# Tuning a minibinder against a Fur family regulator

The target was a Fur family transcriptional regulator from an unclassified Desulfuromonas.

Target sequence: MDKRFQNIIDSLRQKDFRITPQRYAVLKLLCSSRAHPGPGEVYEQLRQQFPTLSLATVYKTAALLRDMGELTELPMKDGTTRYDGRNPAPHPHVICNNCLKVMDFEAPPLDFLQQEAESATGFQIAEYRVDFFGLCPECRHH

Starting binder: RSRMSRESRRRLRRILDFLRKNAKDLRKELKGKDEWREFLAEFVEDFDEEDREAVREEFEEIIEELL

Computed backbone of the complex, before any changes:
Amino acid sequence: MDKRFQNIIDSLRQKDFRITPQRYAVLKLLCSSRAHPGPGEVYEQLRQQFPTLSLATVYKTAALLRDMGELTELPMKDGTTRYDGRNPAPHPHVICNNCLKVMDFEAPPLDFLQQEAESATGFQIAEYRVDFFGLCPECRHH
Amino acid sequence: RSRMSRESRRRLRRILDFLRKNAKDLRKELKGKDEWREFLAEFVEDFDEEDREAVREEFEEIIEELL
């Protein structure tokens, strides 16, 4: 079990959050997935292994991670939400305008943009997002 | 009619805002009033027993809004 995930578990227990096998599975999927799943995908993926898993459990667990700063919610153009809990640090996403596929990529450090914005505005910036919109390899070949 | 504590009213407001924000996703899984009630029943459990009736009434109202 990696150290980041164990720290998340310990923090939740300090808040009297009971870690059931179902809740553990949701936490692990959200914190490890590279697929940027939405809440429905998380639910559908896990309910075969955990038939008693409820949709409410998925949403409540995601909200806990978000409130801890361990999950980012990505609003999509169709009004749905995707989750990014694998890397909570700010990083860019590439989003397909056609199929709504989301991918991470390794970018150079973007700290300079935050610093420039703070210098220009006087804000103390808590977070930022950088999204690129285009066509994924599959969609661009149609 | 301040039957609910300040904390419970804040919690209720957060849940209602959450439901509105996520309505598009929720409609993919919750197709009728019974499914919405089952989903929301788990959130009612987060409230003190004395507040639950008022919370259920608010939940019935938002189901009508979002369905």

Every structure and binding outcome here was predicted by a model, and none was measured in the laboratory.

## 1. K21E, E29D, L30D and F43Y

We began with four substitutions. In the binder's first helix, Lys21 formed a salt bridge with the target's Glu73, and Glu29 lay against Gly40 and Leu55. Binder Leu30, in a loop, also touched Leu55, while second-helix Phe43 rested on target Lys60.

Predicted affinity fell sharply, and no reliable pose emerged. An acid facing Glu73 may have been repelled, but no single substitution could be blamed.

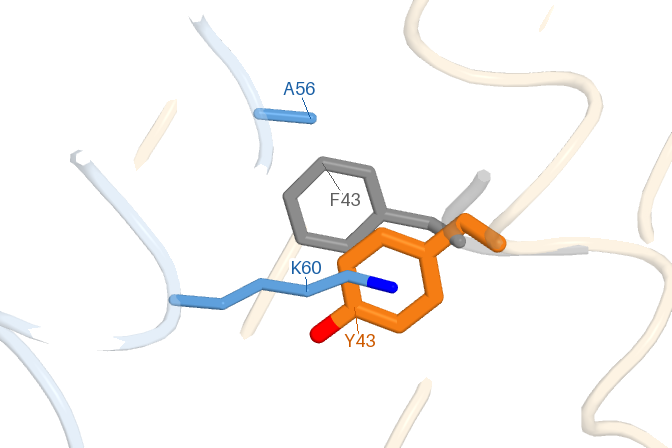
F43Y overlaid on the baseline pose near target Ala56 and Lys60, with the old side chain gray, the new one orange and target residues blue. Only one of the repeated predictions is pictured each time, with dashes for its possible hydrogen bonds; only those that persist from model to model count as bonds in the text.

## 2. F39I

Phe39, on the binder's second helix, covered the target's Leu55, Ala56 and Tyr59.

Isoleucine was expected to reduce affinity greatly. The model could not place this candidate with confidence, perhaps because a smaller, branched side chain could not span the same hydrophobic patch.

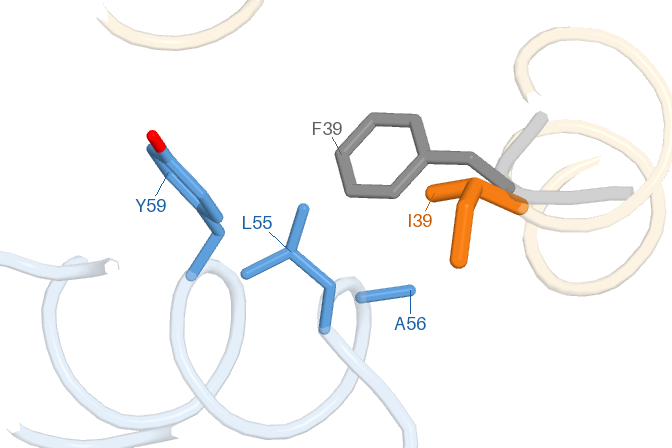
F39I overlaid on the baseline pose, with target Leu55, Ala56 and Tyr59.

## 3. S2R, K24G, E29Q and A54G

Binder Lys24, in the first helix, hydrogen-bonded to the backbone of target Asp78 and leaned on Gly79 and Thr80. Binder Glu29 sat on Gly40 and Leu55, near the like-charged Glu44. The binder's Ser2 and Ala54 made no lasting contact.

Predicted affinity fell. Gln29 kept its packing and Gly24 only grazed the target, while binder Lys28 gained a salt bridge to Asp78. Glycines can loosen helices, but the cause stayed unresolved.

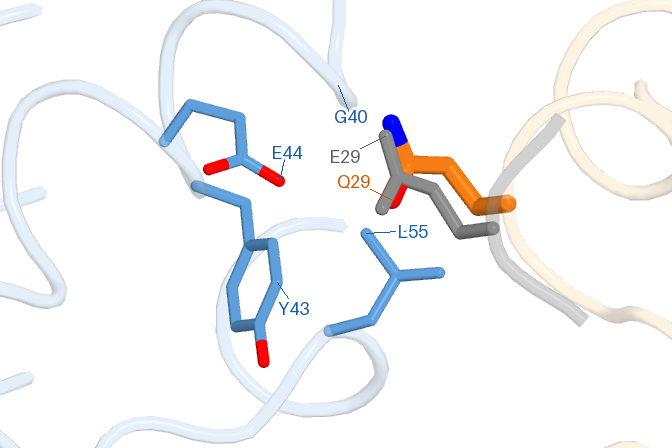
E29Q with target Gly40, Tyr43, Glu44 and Leu55.

## 4. F18L, N22L, K28H and F43E

Along the binder's first helix, Phe18 and Asn22 both pressed on target Tyr59, and Lys28 brushed Thr80. Binder Phe43 lay on Lys60.

Together, these substitutions brought a steep fall in predicted affinity and left the pose uncertain. Removing two aromatic rings at once plausibly cost too much packing.

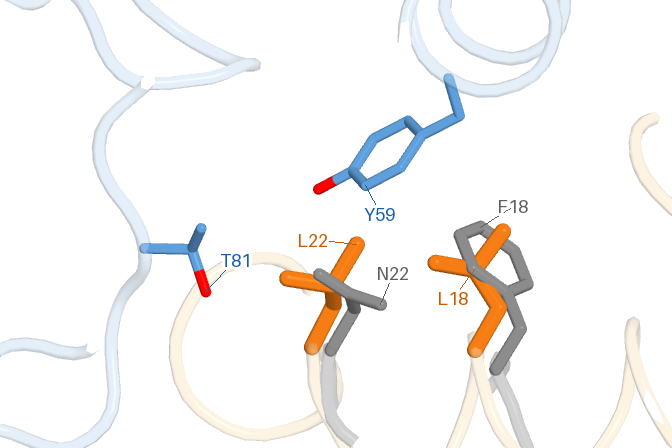
N22L and F18L overlaid on the baseline pose, with target Tyr59 and Thr81.

## 5. F43A

Next, binder Phe43 changed alone, giving up the ring that lay against the target's Lys60.

Again predicted affinity dropped heavily, with no dependable pose. A lysine's hydrocarbon stem offers a packing surface that alanine was probably too short to reach.

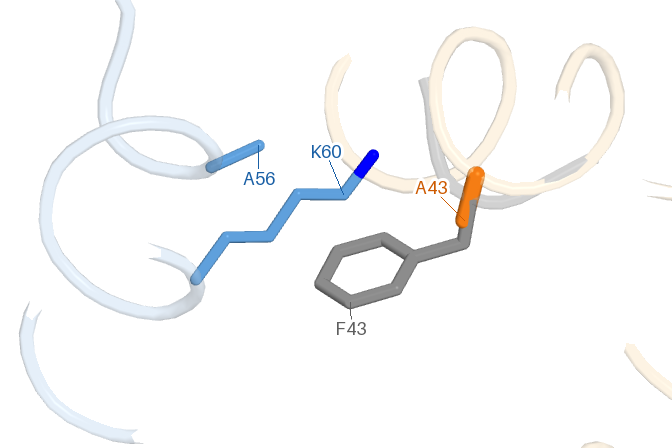
F43A overlaid on the baseline pose, with target Ala56 and Lys60.

## 6. K21H

Binder Lys21 was the salt-bridge partner of Glu73, on a target strand.

Predicted affinity rose with histidine, and this candidate became the baseline. Yet His21 only skimmed the target's Glu73 and Thr81, so the contacts did not explain the gain.

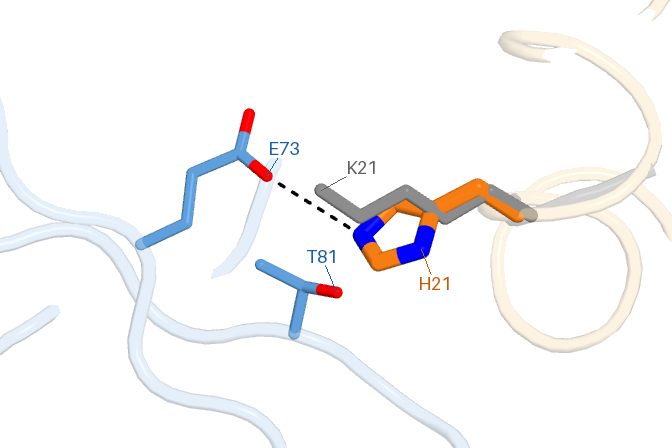
K21H with target Glu73 and Thr81.

## 7. D25G

Asp25, in the binder's first helix, nestled against target Pro39 and Thr80 and hydrogen-bonded to the backbone of Thr81.

The result was a large fall in predicted affinity. Gly25 made only glancing contacts, and binder Lys24 came off Thr80 as Lys28 moved onto it. Losing the side chain's bond to the strand likely hurt, as might a more flexible helix.

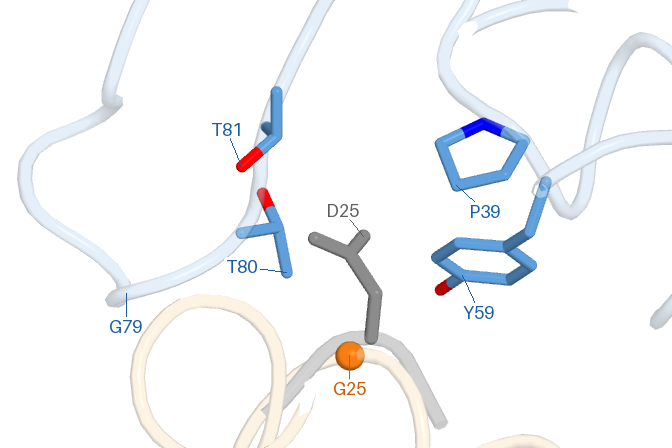
D25G with target Pro39, Tyr59, Gly79, Thr80 and Thr81.

## 8. N22Q

Binder Asn22 rested on the target's Tyr59, and glutamine offered the same amide on a chain one carbon longer.

This was expected to enhance affinity, so it joined His21 in the baseline. Gln22 packed on Tyr59, Thr81 and Tyr83 and hydrogen-bonded to Glu73 and Tyr83. Binder Phe18 also gained Ala62, Ala63 and Arg66. The extra reach apparently tied the target's helix and strands to one binder side chain.

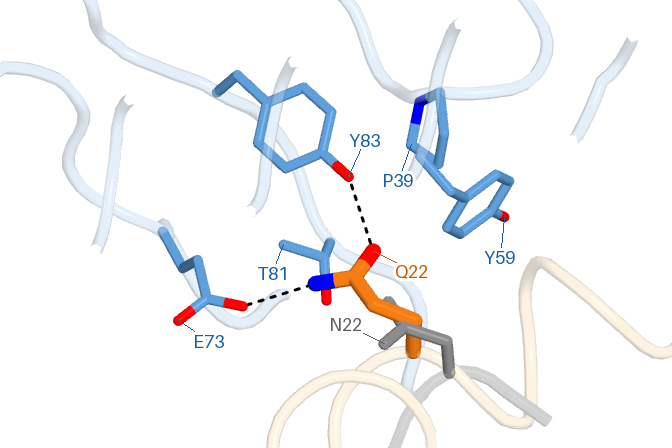
N22Q with target Pro39, Tyr59, Glu73, Thr81 and Tyr83.

## 9. Q22G, E29L, F43I and R52Q

Binder Gln22 now linked target Tyr59 with the strands, Glu29 touched Leu55, and Phe43 covered Ala56 and Lys60. Arg52, in the binder's third helix, had no regular partner.

Predicted affinity fell a long way. Gly22 bonded to Thr81 only through its backbone, Leu29 stayed on Leu55, and Ile43 shifted to Tyr59 and Lys60. The lost glutamine network and the missing ring were both plausible causes.

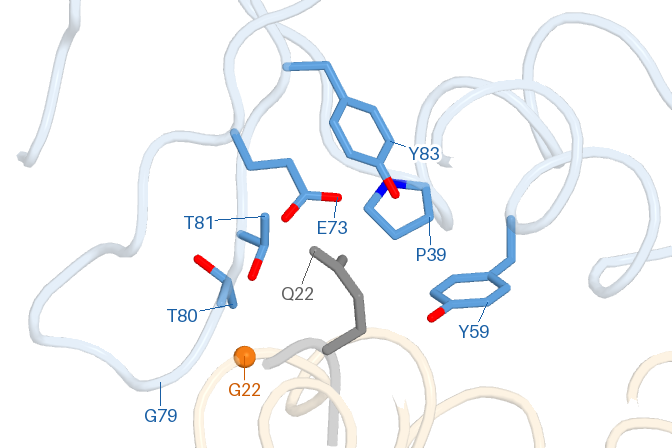
Q22G with target Pro39, Tyr59, Glu73, Thr81 and Tyr83.

## 10. D25S

Serine shortened binder Asp25, which touched the target's Pro39, Thr80 and Thr81 backbone, and removed its charge.

On this baseline, it was expected to reduce affinity substantially. Ser25 kept the backbone bond but lost the packing, and binder Gln22 lost its hydrogen bond to Tyr83. The smaller residue seemed to unsettle its neighbors here.

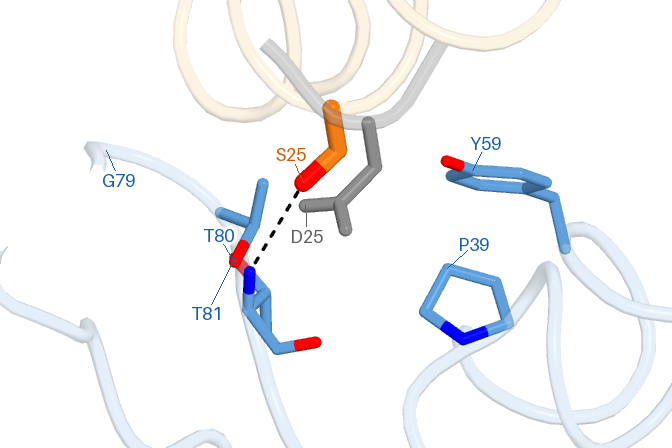
D25S with target Pro39, Tyr59, Gly79, Thr80 and Thr81.

## 11. E29R

Binder Glu29 lay on target Leu55, close to the negative charge of Glu44.

Reversing its charge made predicted affinity fall. Arg29 did form a salt bridge with Glu44 and stayed on Leu55, so the contacts gave no explanation. An exposed ion pair may repay little of the cost of shedding water.

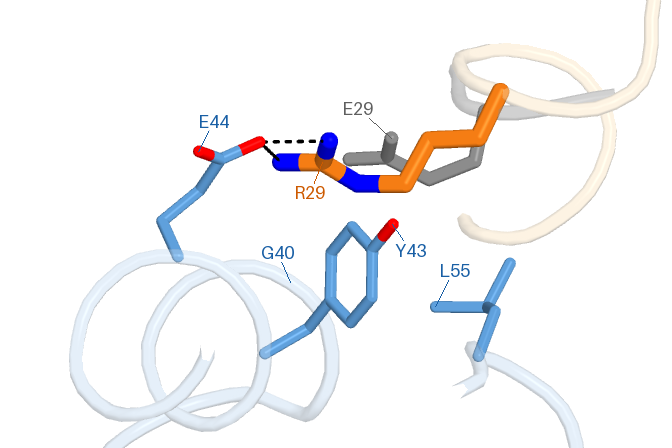
E29R with target Gly40, Tyr43, Glu44 and Leu55.

## 12. K24G

Binder Lys24 reached the target loop at Asp78 and the adjoining Gly79 and Thr80.

With glycine, predicted affinity held about level, and the baseline stayed. Gly24 scarcely met Gly79, but binder Asp25 gained contact with Thr81 and Lys28 settled on Thr80. Those neighbors may have compensated.

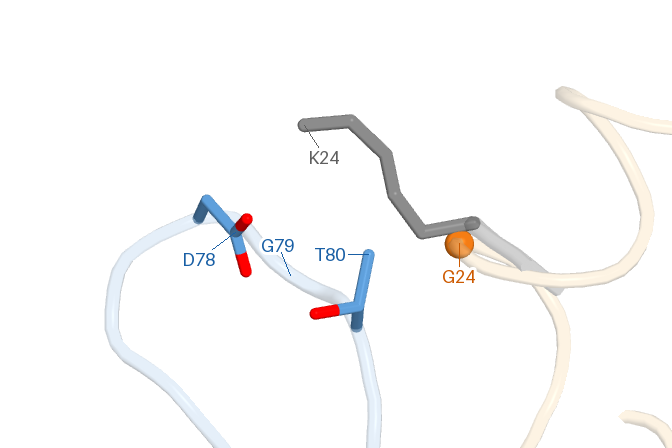
K24G with target Asp78, Gly79 and Thr80.

## 13. D25E

Glutamate kept the charge of binder Asp25 but lengthened the side chain lodged by target Pro39, Thr80 and Thr81.

Predicted affinity plunged, and no trustworthy pose remained. The site probably had too little room for the extra carbon.

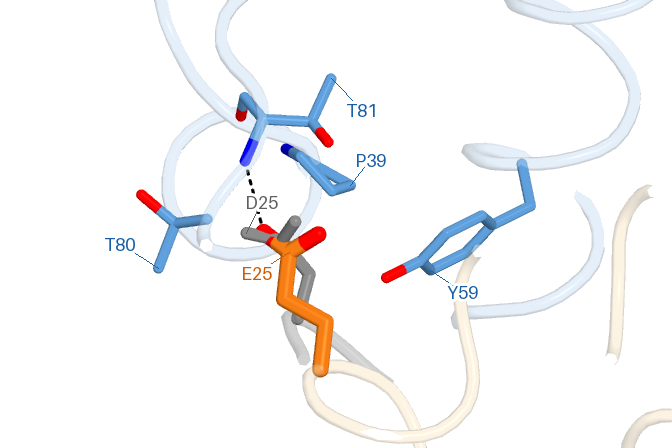
D25E with target Pro39, Tyr59, Thr80 and Thr81.

## 14. R14M, K24R, F43Y and D46T

In the binder's first helix, Arg14 grazed target Arg66 and Asp67, and Lys24 held the Asp78 backbone. In its second, Phe43 lay on Ala56 and Lys60, while Asp46 formed a salt bridge with Lys60.

This candidate was expected to reduce affinity severely, and its placement was unreliable. Changing both of these Lys60 partners may have mattered, though neither substitution was isolated.

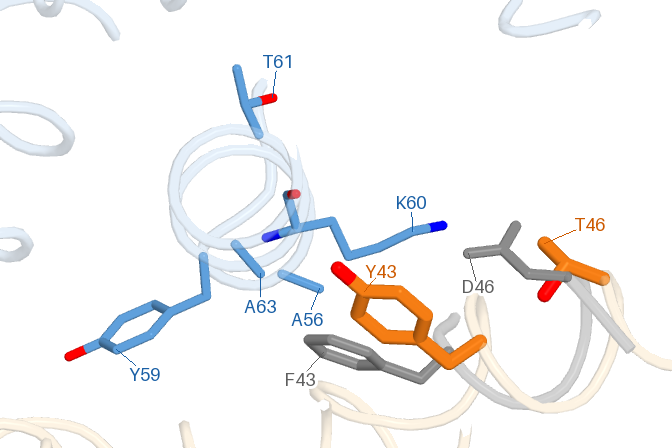
F43Y and D46T overlaid on the baseline pose, with target Ala56, Tyr59, Lys60, Thr61 and Ala63.

## 15. H21R, K24G, D25S and I62L

Binder His21 lightly touched target Glu73 and Thr81, Lys24 held the Asp78 backbone, and Asp25 sat by Pro39, Thr80 and Thr81. The binder's third-helix Ile62 made no steady contact.

Predicted affinity rose, and all four substitutions entered the baseline. Arg21 formed a salt bridge with Glu73, despite nearby Arg66, and its backbone bonded to Thr81. Ser25 touched Pro39 and kept the Thr81 backbone bond, while binder Lys28 paired with Asp78. Since D25S alone had been costly and K24G neutral, the gain apparently depended on context, perhaps on Arg21.

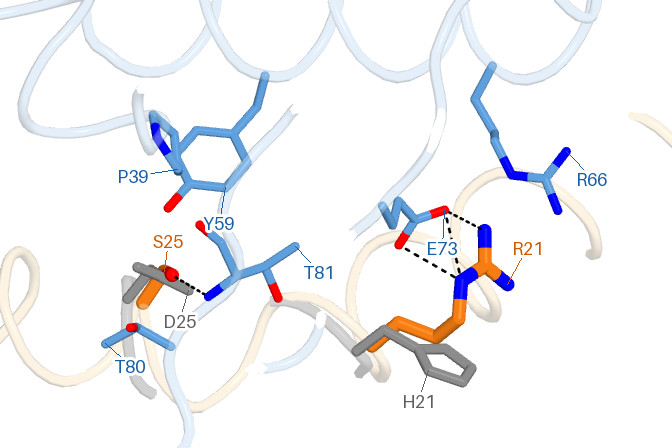
D25S and H21R with target Pro39, Tyr59, Arg66, Glu73, Thr80 and Thr81.

## 16. R21Y, L30V, F39L and E42D

Binder Arg21 paired with target Glu73, Leu30 brushed Leu55, and Phe39 covered Leu55, Ala56 and Tyr59. Second-helix Glu42 hydrogen-bonded to Ser54 and also met Ala56 and Lys60.

A large fall in predicted affinity followed. Tyr21 touched Glu73 without a salt bridge, Leu39 missed Tyr59, and Asp42 lost Ser54. Any of these losses could have contributed.

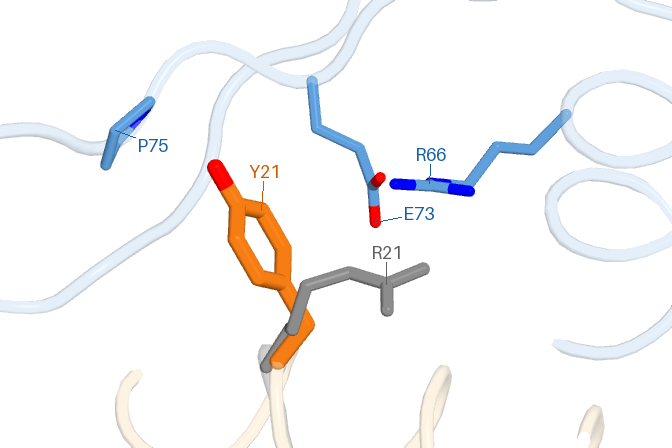
R21Y with target Arg66, Glu73 and Pro75.

## 17. Q22R

Binder Gln22 packed on target Tyr59, Thr81 and Tyr83, with hydrogen bonds to Glu73 and Tyr83.

Arginine was expected to reduce affinity. Arg22 took the Glu73 salt bridge from binder Arg21, gave up Thr81 and Tyr83, and approached the positive Arg66. The two binder arginines appeared to compete for one acid.

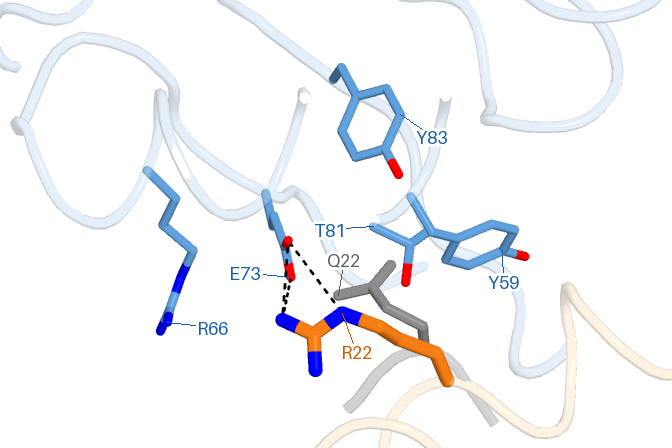
Q22R with target Tyr59, Arg66, Glu73, Thr81 and Tyr83.

## 18. S2A, Q22N, S25N and K28A

Binder Gln22 held its network around target Tyr83, Ser25 met Pro39 and Thr81, and Lys28 engaged Asp78 and Thr80. Binder Ser2 had no steady partner.

Predicted affinity was essentially unchanged, and the baseline stood. Asn22 kept the bonds to Glu73 and Tyr83, and Ala28 lost contact. Asn25 added packing on Thr80 and Thr81, which may have balanced the losses.

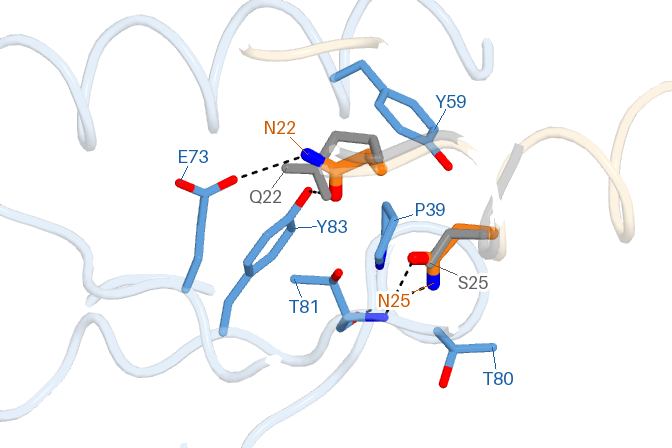
Q22N and S25N with target Pro39, Tyr59, Glu73, Thr80, Thr81 and Tyr83.

## 19. F43W

Tryptophan enlarged the ring of binder Phe43, which lay on the target's Ala56 and Lys60.

Predicted affinity barely moved, so phenylalanine stayed. Trp43 kept Lys60 and traded Ala56 for Tyr59, suggesting that another large, mostly nonpolar ring could do the same job.

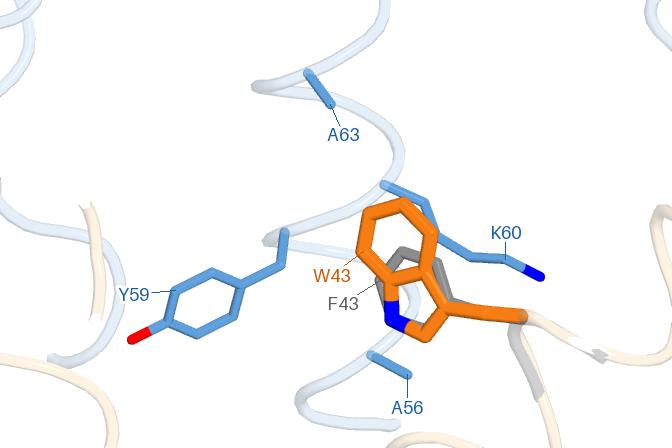
F43W with target Ala56, Tyr59, Lys60 and Ala63.

## What the predictions favored

The best design was candidate 15, carrying K21R, N22Q, K24G, D25S and I62L relative to the start. Its predicted affinity was far higher, and its interface was modelled with confidence.

Final binder: RSRMSRESRRRLRRILDFLRRQAGSLRKELKGKDEWREFLAEFVEDFDEEDREAVREEFEELIEELL

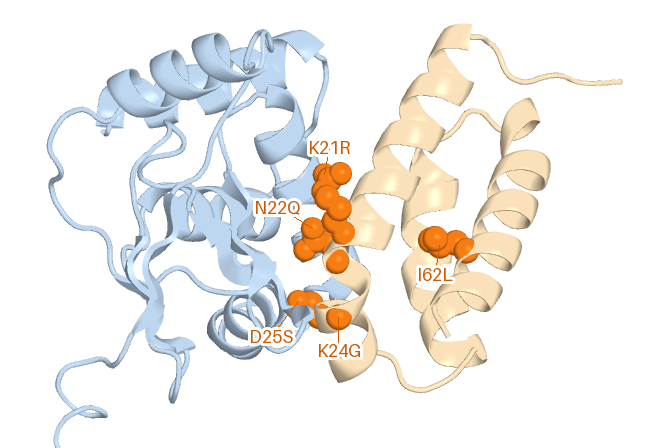
The final complex, with the target pale blue, the binder pale orange and side chains differing from the start as orange spheres.

On the target helix running through Leu55, Tyr59 and Lys60, the predictions favored broad hydrophobic cover from binder Phe18, Leu26, Phe39 and Phe43. Position 39 did best as phenylalanine, and 43 accepted phenylalanine or tryptophan. Tyrosine at 43 appeared only in poorly faring combinations. Binder Arg14, Glu42 and Asp46 supplied polar partners for target Asp67, Ser54 and Lys60, though none was tested alone.

Along the target's strands, the predictions favored a neutral amide at binder position 22 to reach Glu73 and Tyr83, with arginine or histidine at 21. Position 25 suited a short polar side chain bonding to the Thr81 backbone, with the best choice depending on its neighbors. The lysine at 24 was dispensable.

The predictions argued against shrinking the rings at 39 and 43, placing glycine or glutamate at 25, and adding arginine at 22 or 29, even where it made a salt bridge.